Redesigning a minibinder against a bacterial NADH dehydrogenase

The target was a protein from Pseudomonadota annotated as an NADH dehydrogenase, and the sequence used may represent only one domain.

Target sequence: MPSGSPRASRAPSDQRMKMSRERDAGGPIVRGLSAAGFRLDETTVLSAALLTVSDAEAWTPPPLAELTEEALAPILEPAPEFILIGTGDTLARPPRALVDALDARGIGVEAMDSRAAAKAWGVLRSEGRQIGAALYPLGGDPQR

Starting binder, 70 residues: DLLYVARYKVFDANGLPLVTIYVFADDDENVYLGVRFDNPVTPAQMRVIERFQRGVLRYERREARRRAAR

Structure prediction before any mutation:
Amino acid sequence: MPSGSPRASRAPSDQRMKMSRERDAGGPIVRGLSAAGFRLDETTVLSAALLTVSDAEAWTPPPLAELTEEALAPILEPAPEFILIGTGDTLARPPRALVDALDARGIGVEAMDSRAAAKAWGVLRSEGRQIGAALYPLGGDPQR
Amino acid sequence: DLLYVARYKVFDANGLPLVTIYVFADDDENVYLGVRFDNPVTPAQMRVIERFQRGVLRYERREARRRAAR
Repeated sequence: MPSGSPRASRAPSDQRMKMSRERDAGGPIVRGLSAAGFRLDETTVLSAALLTVSDAEAWTPPPLAELTEEALAPILEPAPEFILIGTGDTLARPPRALVDALDARGIGVEAMDSRAAAKAWGVLRSEGRQIGAALYPLGGDPQR
Repeated sequence: DLLYVARYKVFDANGLPLVTIYVFADDDENVYLGVRFDNPVTPAQMRVIERFQRGVLRYERREARRRAAR
């Protein structure tokens, strides 16, 4: 076929498909996981963390069974759509009273193990979701 | 464990989003892709998407090796 477009009325539509690498949404992303904790950048590793769309901070969590809104205050203002609770090495249930209190404020709760929560955080933040996370430590702390 | 690295959007000629390609890496900097279909695709479009996936994988593997060398 001639190179000069033998049917000038069209080009194959698949030849005009485009791909773009999306810009990061900003804010913290968990970039590595180990027994030492959640790596946020080349120099920052937190053993337990509170994450918002703009900030990450070190956290000294209460035992999961004693978790309250007060302990989560940094991730609840402004109110997120929902929060991820990373419950440590394995899935555990956060207190029913906490979940009910947050639900009454229109804030959902998604509980999972902390590795799953760190992974979900990255995907959800890549889509611009307005969320928070509270990550319990890795490495089998029996006092959690 | 697979951690999020990057996200790509693929569009048809008219700007309709067709797929989202997620890039993940493990602790050894091996790269993996996940694909979500945002809208139906034709077989011809799927062949183009597969070509894009190979390009994404090649680029992101190169970037991962560059990070590991630091």

The site on the target combined an extended stretch from Arg16 to Glu22, a patch from Val30 to Leu33, and a helical face from Arg115 to Glu127. The binder's first strand paired with the extended stretch through backbone hydrogen bonds, and its helix lay against the target's Met17 and Met19. All structures and binding changes described here came from computational prediction, not from measurement.

1. The first design made the substitution D12E in a binder loop, where Asp12 only grazed the target's Arg16 and Met17. Predicted binding was reduced. The variant had no reliable bound pose, and such marginal contacts did not explain why a slightly longer acid should matter.

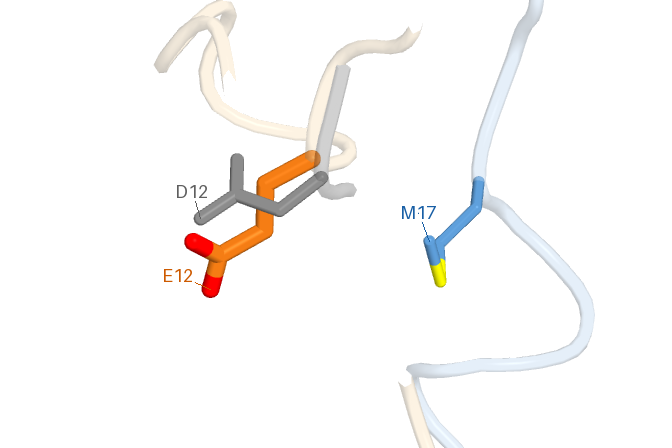
D12E, laid onto the earlier design's pose near the target's Met17, with the old side chain gray, the new one orange and target residues blue. In every panel, a dashed line is a polar contact in that particular model; a bond that most other predictions lack is treated as absent in the text.

2. This design combined Y4I, R7H, D12I and R70D. In the binder, Tyr4 had rested on the target's Gly122 and Ser126, while Arg7 had paired with Glu22 by backbone and charge and hydrogen-bonded to the Ser126 backbone. Asp12 had skimmed Arg16 and Met17, and Arg70 had formed a salt bridge with the target's Glu42. The computed effect, judged against the running best, was a reduction in binding. No dependable pose emerged, and no single substitution could be blamed.

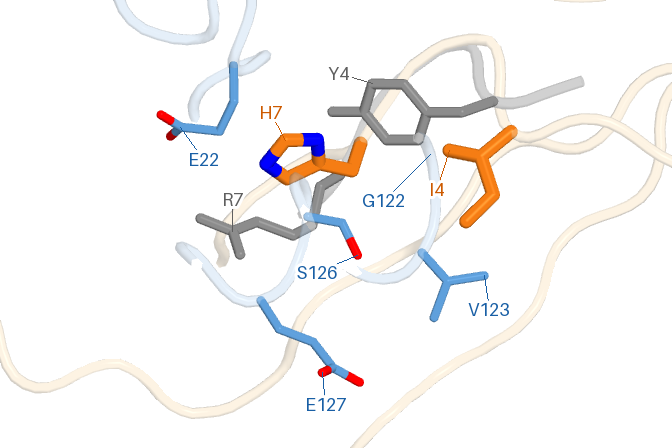
R7H and Y4I with the target's Glu22, Gly122, Val123, Ser126 and Glu127.

3. L3F changed a first-strand residue that lay against the target's Gly32, Leu33 and Lys119. For predicted binding it was beneficial, and this design became the running best. Phe3 kept those neighbors and also reached Val30, Arg31 and Ala118. The broader ring probably filled the space between the target's strand and helix more completely than leucine had.

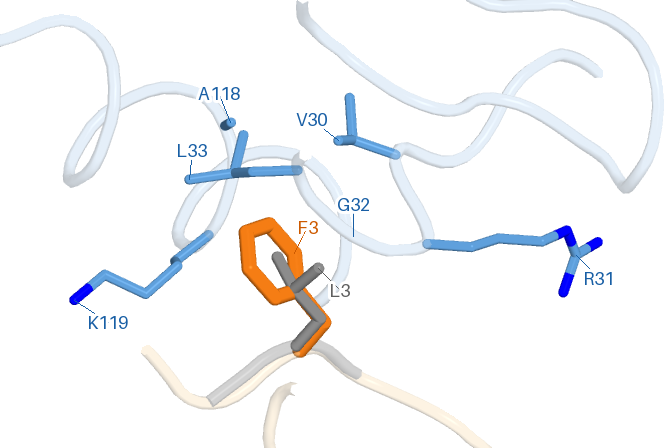
L3F among the target's Val30, Arg31, Gly32, Leu33, Ala118 and Lys119.

4. Next came F3M, Y4I, D27I and E60M. The binder's Phe3 had occupied the patch just described and Tyr4 the target helix, while Asp27 had brushed Leu33 and Glu60 had formed a salt bridge with Arg21. Predicted affinity was far lower than for the running best. The complex could not be modelled with confidence. Removing two rings and a salt bridge together was a plausible cause, though their shares could not be separated.

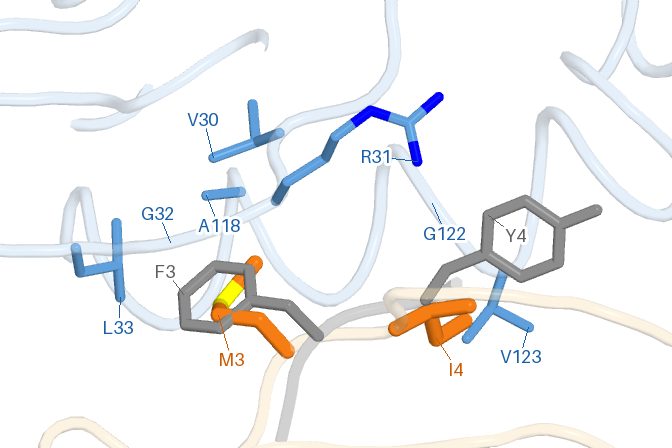
F3M and Y4I with the target's Val30 to Leu33, Ala118, Gly122 and Val123.

5. This design carried L2F, R7M, Y8F and E60D. The binder's Leu2 had scarcely met the target's Lys119, and Arg7 had engaged Glu22 and Ser126. Tyr8 had lain along Met19, Ser20 and Arg21, hydrogen-bonding to the same arginine that paired with Glu60. The modelled consequence was a loss of binding. Phe2 stayed peripheral, and Met7 kept the strand pairing but not the hydrogen bond to Ser126. Phe8 packed as before without a hydroxyl to offer, and the shorter Asp60 made no lasting contact. Losing both polar links to Arg21 may have contributed.

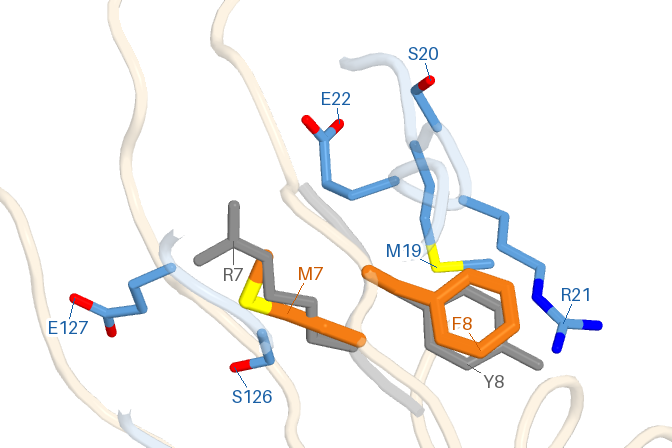
R7M and Y8F with the target's Met19 to Glu22, Ser126 and Glu127.

6. Y4L replaced the binder tyrosine that rested on the target's Gly122 and Ser126. The calculations indicated that it strongly disfavored complex formation. Leu4 touched Gly122 and Val123 but no longer Ser126. Elsewhere, the binder's Phe24 lost Val123, and its Arg67 came against the target's similarly charged Arg31. Glycine leaves an open spot on a helix, which a flat ring probably covered better than a branched chain could.

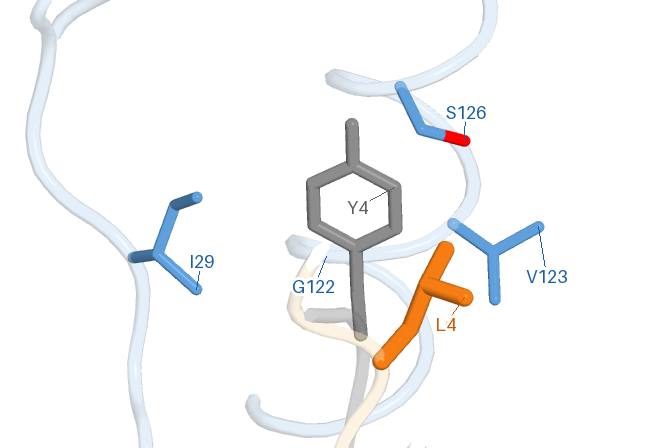
Y4L with the target's Ile29, Gly122, Val123 and Ser126.

7. Y8D altered the binder residue that packed along the target's Met19 to Arg21 and hydrogen-bonded to Arg21. Predicted binding was greatly reduced, and no trustworthy pose remained. An acid might seem a natural partner for arginine, but aspartate was probably too short and polar to replace the ring's packing.

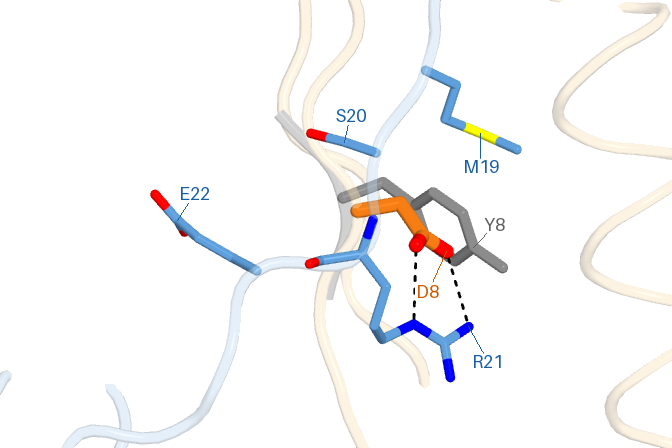
Y8D with the target's Met19, Ser20, Arg21 and Glu22.

8. A44T fell on the binder's helix, where Ala44 had no persistent contact with the target. Its computed effect was essentially neutral, and the running best was retained. Thr44 also stayed out of the interface. The binder's Arg67 again approached the target's Arg31, suggesting that this proximity alone had not caused the loss with Y4L.

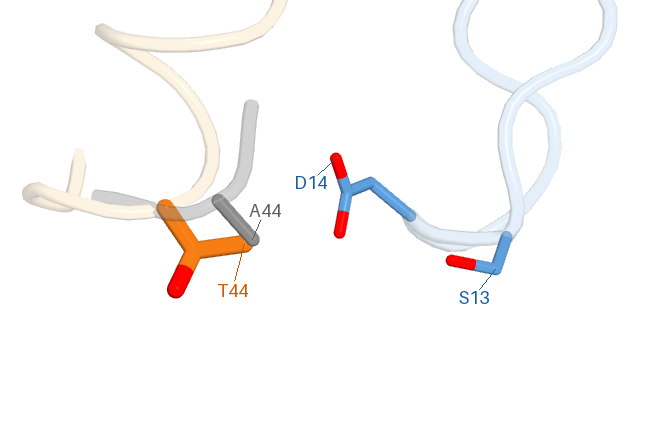
A44T near the target's Ser13 and Asp14.

9. Y4D returned to the binder ring over the target's Gly122 and Ser126. For predicted binding it was very harmful, leaving no credible pose. Since both a hydrophobic and an acidic replacement fared badly, the size and flat shape of tyrosine seemed to be what mattered.

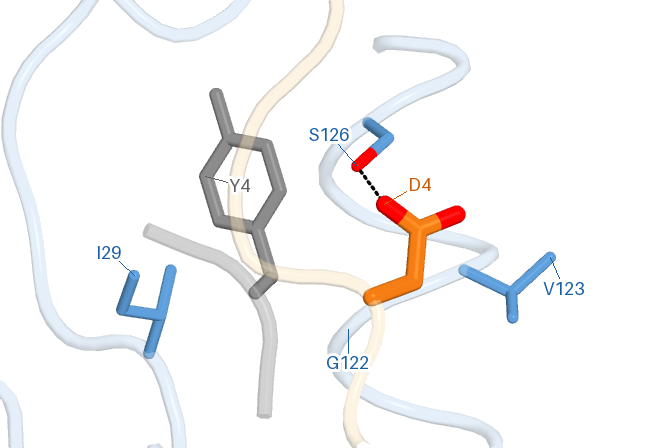
Y4D with the target's Ile29, Gly122, Val123 and Ser126.

10. E60P changed the binder's helical glutamate that formed a salt bridge with the target's Arg21. Expected affinity was lower than for the running best. Pro60 made no stable contact, and the binder's Tyr8 also lost its hydrogen bond to Arg21. Glutamate may have held the arginine in place for the tyrosine, although proline could also have distorted the helix.

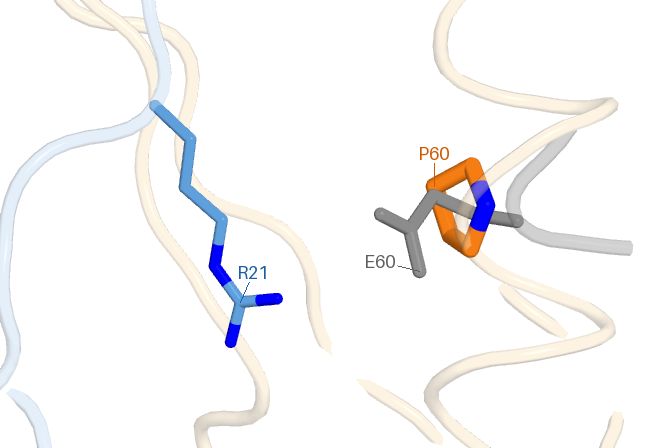
E60P beside the target's Arg21.

11. D1T, F3Q, R7S and Y22M were made together. The binder's Asp1 had formed salt bridges with the target's Arg115 and Lys119, and Phe3 had filled the patch around Gly32. Arg7 had engaged Glu22 and Ser126, which Tyr22 lightly touched along with Glu127. The modelled result was a large loss of binding, with no settled pose. Removing a paired charge and putting a polar amide in the phenylalanine's place were both possible causes, but neither was isolated.

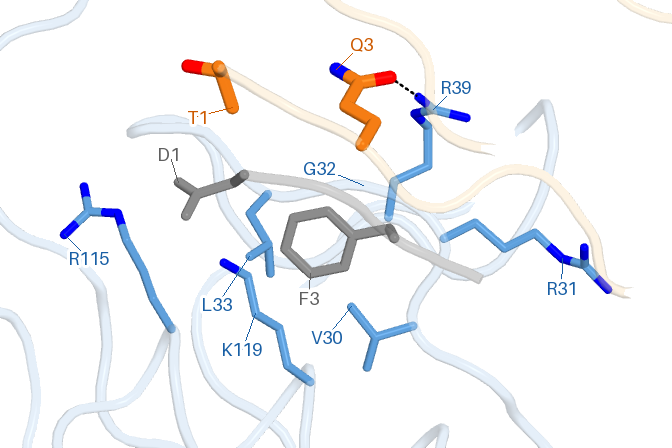
F3Q and D1T with the target's Val30 to Leu33, Arg39, Arg115 and Lys119.

12. Y22N changed a residue of the binder's second strand that made only slight contact with the target's Ser126 and Glu127. The calculations indicated that it strongly disfavored the complex, which had no reliable pose. Tyr22 had hydrogen-bonded to Glu127 in the starting model, so asparagine may have lacked the reach, or may have supported the binder's sheet less well.

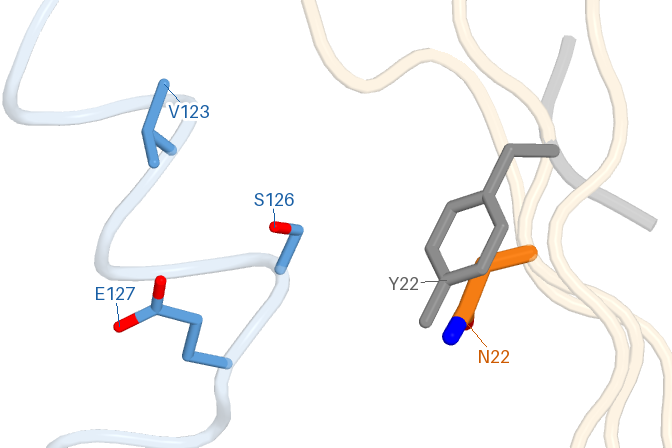
Y22N with the target's Val123, Ser126 and Glu127.

13. D27F replaced a binder loop aspartate that just grazed the target's Leu33. Predicted binding fell sharply, and the binder could not be placed with confidence. That faint contact did not account for the loss. Aspartate often stabilizes turns, and a bulky hydrophobic residue may have upset this one.

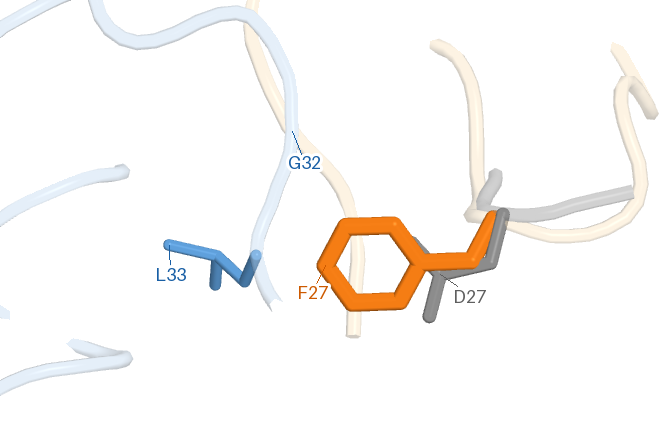
D27F near the target's Gly32 and Leu33.

14. E29M lay in the binder's third strand, where Glu29 had no sustained contact with the target. The computed effect was an improvement in binding, and this design became the running best. Met29 made no sustained contact either, so the interface offered no explanation. Any benefit was presumably indirect.

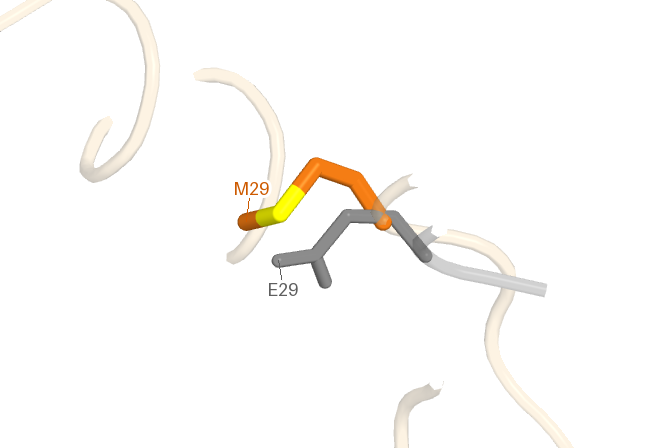
E29M, with no target residue close enough to be drawn.

15. K9I altered a first-strand residue that paired its backbone with the target's Ser20 and packed against Glu22. For predicted binding it was harmful. Ile9 preserved both interactions, leaving the loss unexplained by contacts. A positive charge may simply have suited the neighborhood of Glu22 better.

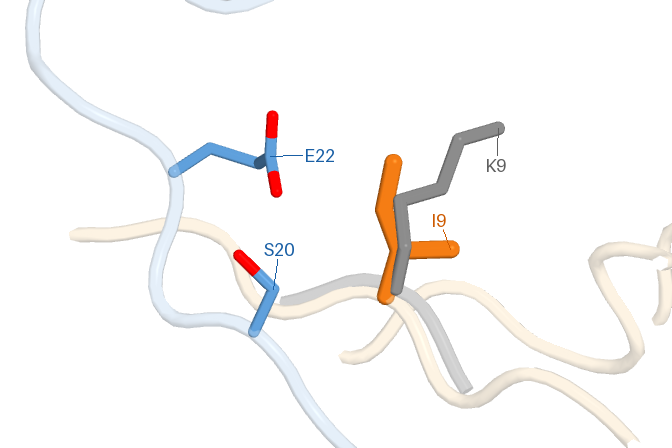
K9I with the target's Ser20 and Glu22.

16. F52L changed the binder's helical residue that covered the target's Met17, Lys18 and Met19. Expected affinity was far lower than for the running best. Leu52 kept Met19 and touched the target's Ala8, but lost Met17 and Lys18. The binder's Tyr22 and Arg36 also lost their polar links to Glu127. The ring probably spanned both methionines and helped seat the whole binder.

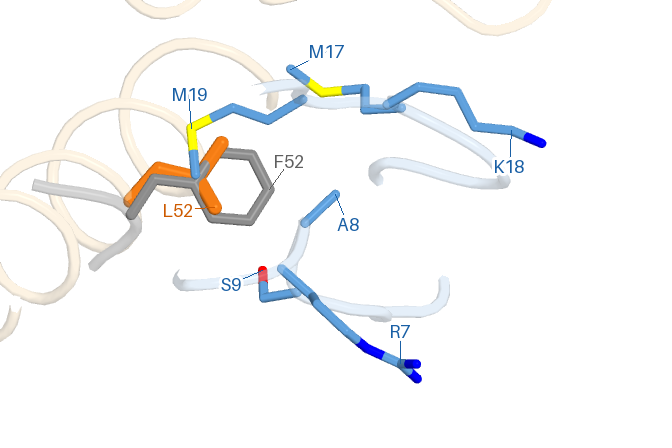
F52L with the target's Arg7, Ala8, Ser9, Met17, Lys18 and Met19.

17. This design combined L2S, V5A, R7H and Q53M. The binder's Leu2 had brushed the target's Lys119, Val5 had skimmed Arg21 and Asp24, and Gln53 had made no regular contact. Arg7 had paired with the Glu22 backbone, packed on Glu22, Ser126 and Glu127, and formed a salt bridge with Glu127. The modelled consequence was a gain in binding, making this the running best. His7 kept the Glu22 and Ser126 contacts but gave up Glu127, and the binder's Tyr22 gained packing on Val123. Ser2 grazed Lys119, Ala5 grazed Arg31, and Met53 stayed clear. Closer packing on the target helix may have helped, but no single substitution could be credited.

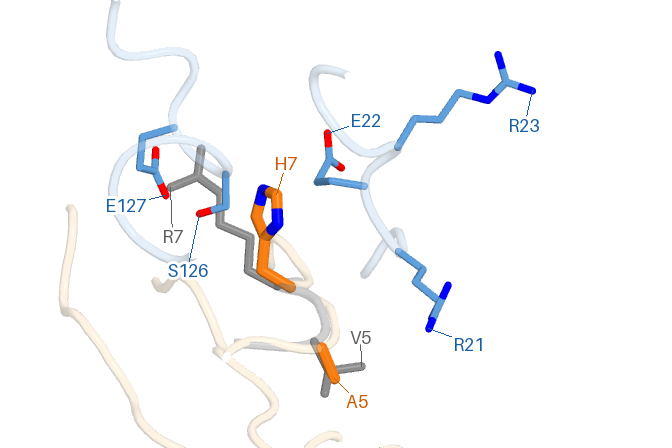
R7H and V5A with the target's Arg21, Glu22, Arg23, Ser126 and Glu127.

Design 17 was the best overall, carrying L3F, E29M, L2S, V5A, R7H and Q53M. Its interface was modelled with confidence, and its predicted binding was far better than that of the start.

Final binder: DSFYAAHYKVFDANGLPLVTIYVFADDDMNVYLGVRFDNPVTPAQMRVIERFMRGVLRYERREARRRAAR

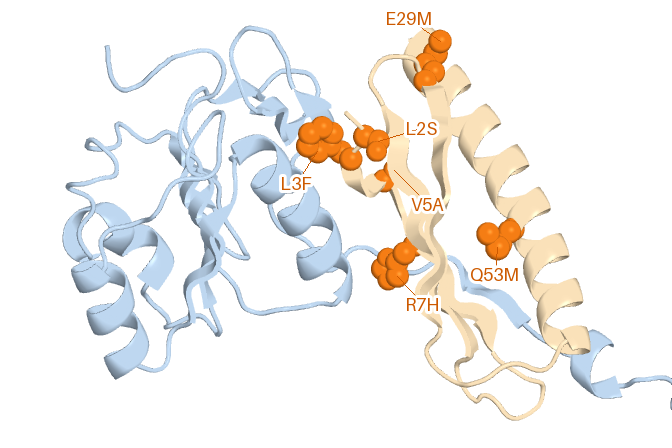
The whole final complex, with the target pale blue, the binder pale orange and side chains that differ from the start as orange spheres.

The predictions favored a binder strand paired with the target's Lys18, Ser20 and Glu22, supported by aromatic side chains. These were Phe3 between Gly32 and Ala118, Tyr4 over Gly122 and Ser126, Tyr8 along Met19 to Arg21, Tyr22 at Val123 and Glu127, and Phe52 across Met17 and Met19. They also favored the binder's Glu60 opposite Arg21 and Lys9 beside Glu22, while position 7 could accommodate histidine.

The final model held further salt bridges, from the binder's Asp1 to Arg115 and Lys119, Asp27 to Arg39, and Arg36 to Glu127, although their separate worth was not established. The changes to avoid, by these predictions, were shrinking the aromatic residues, putting proline at position 60, and disturbing the loop aspartates at 12 and 27, however light their contacts appeared.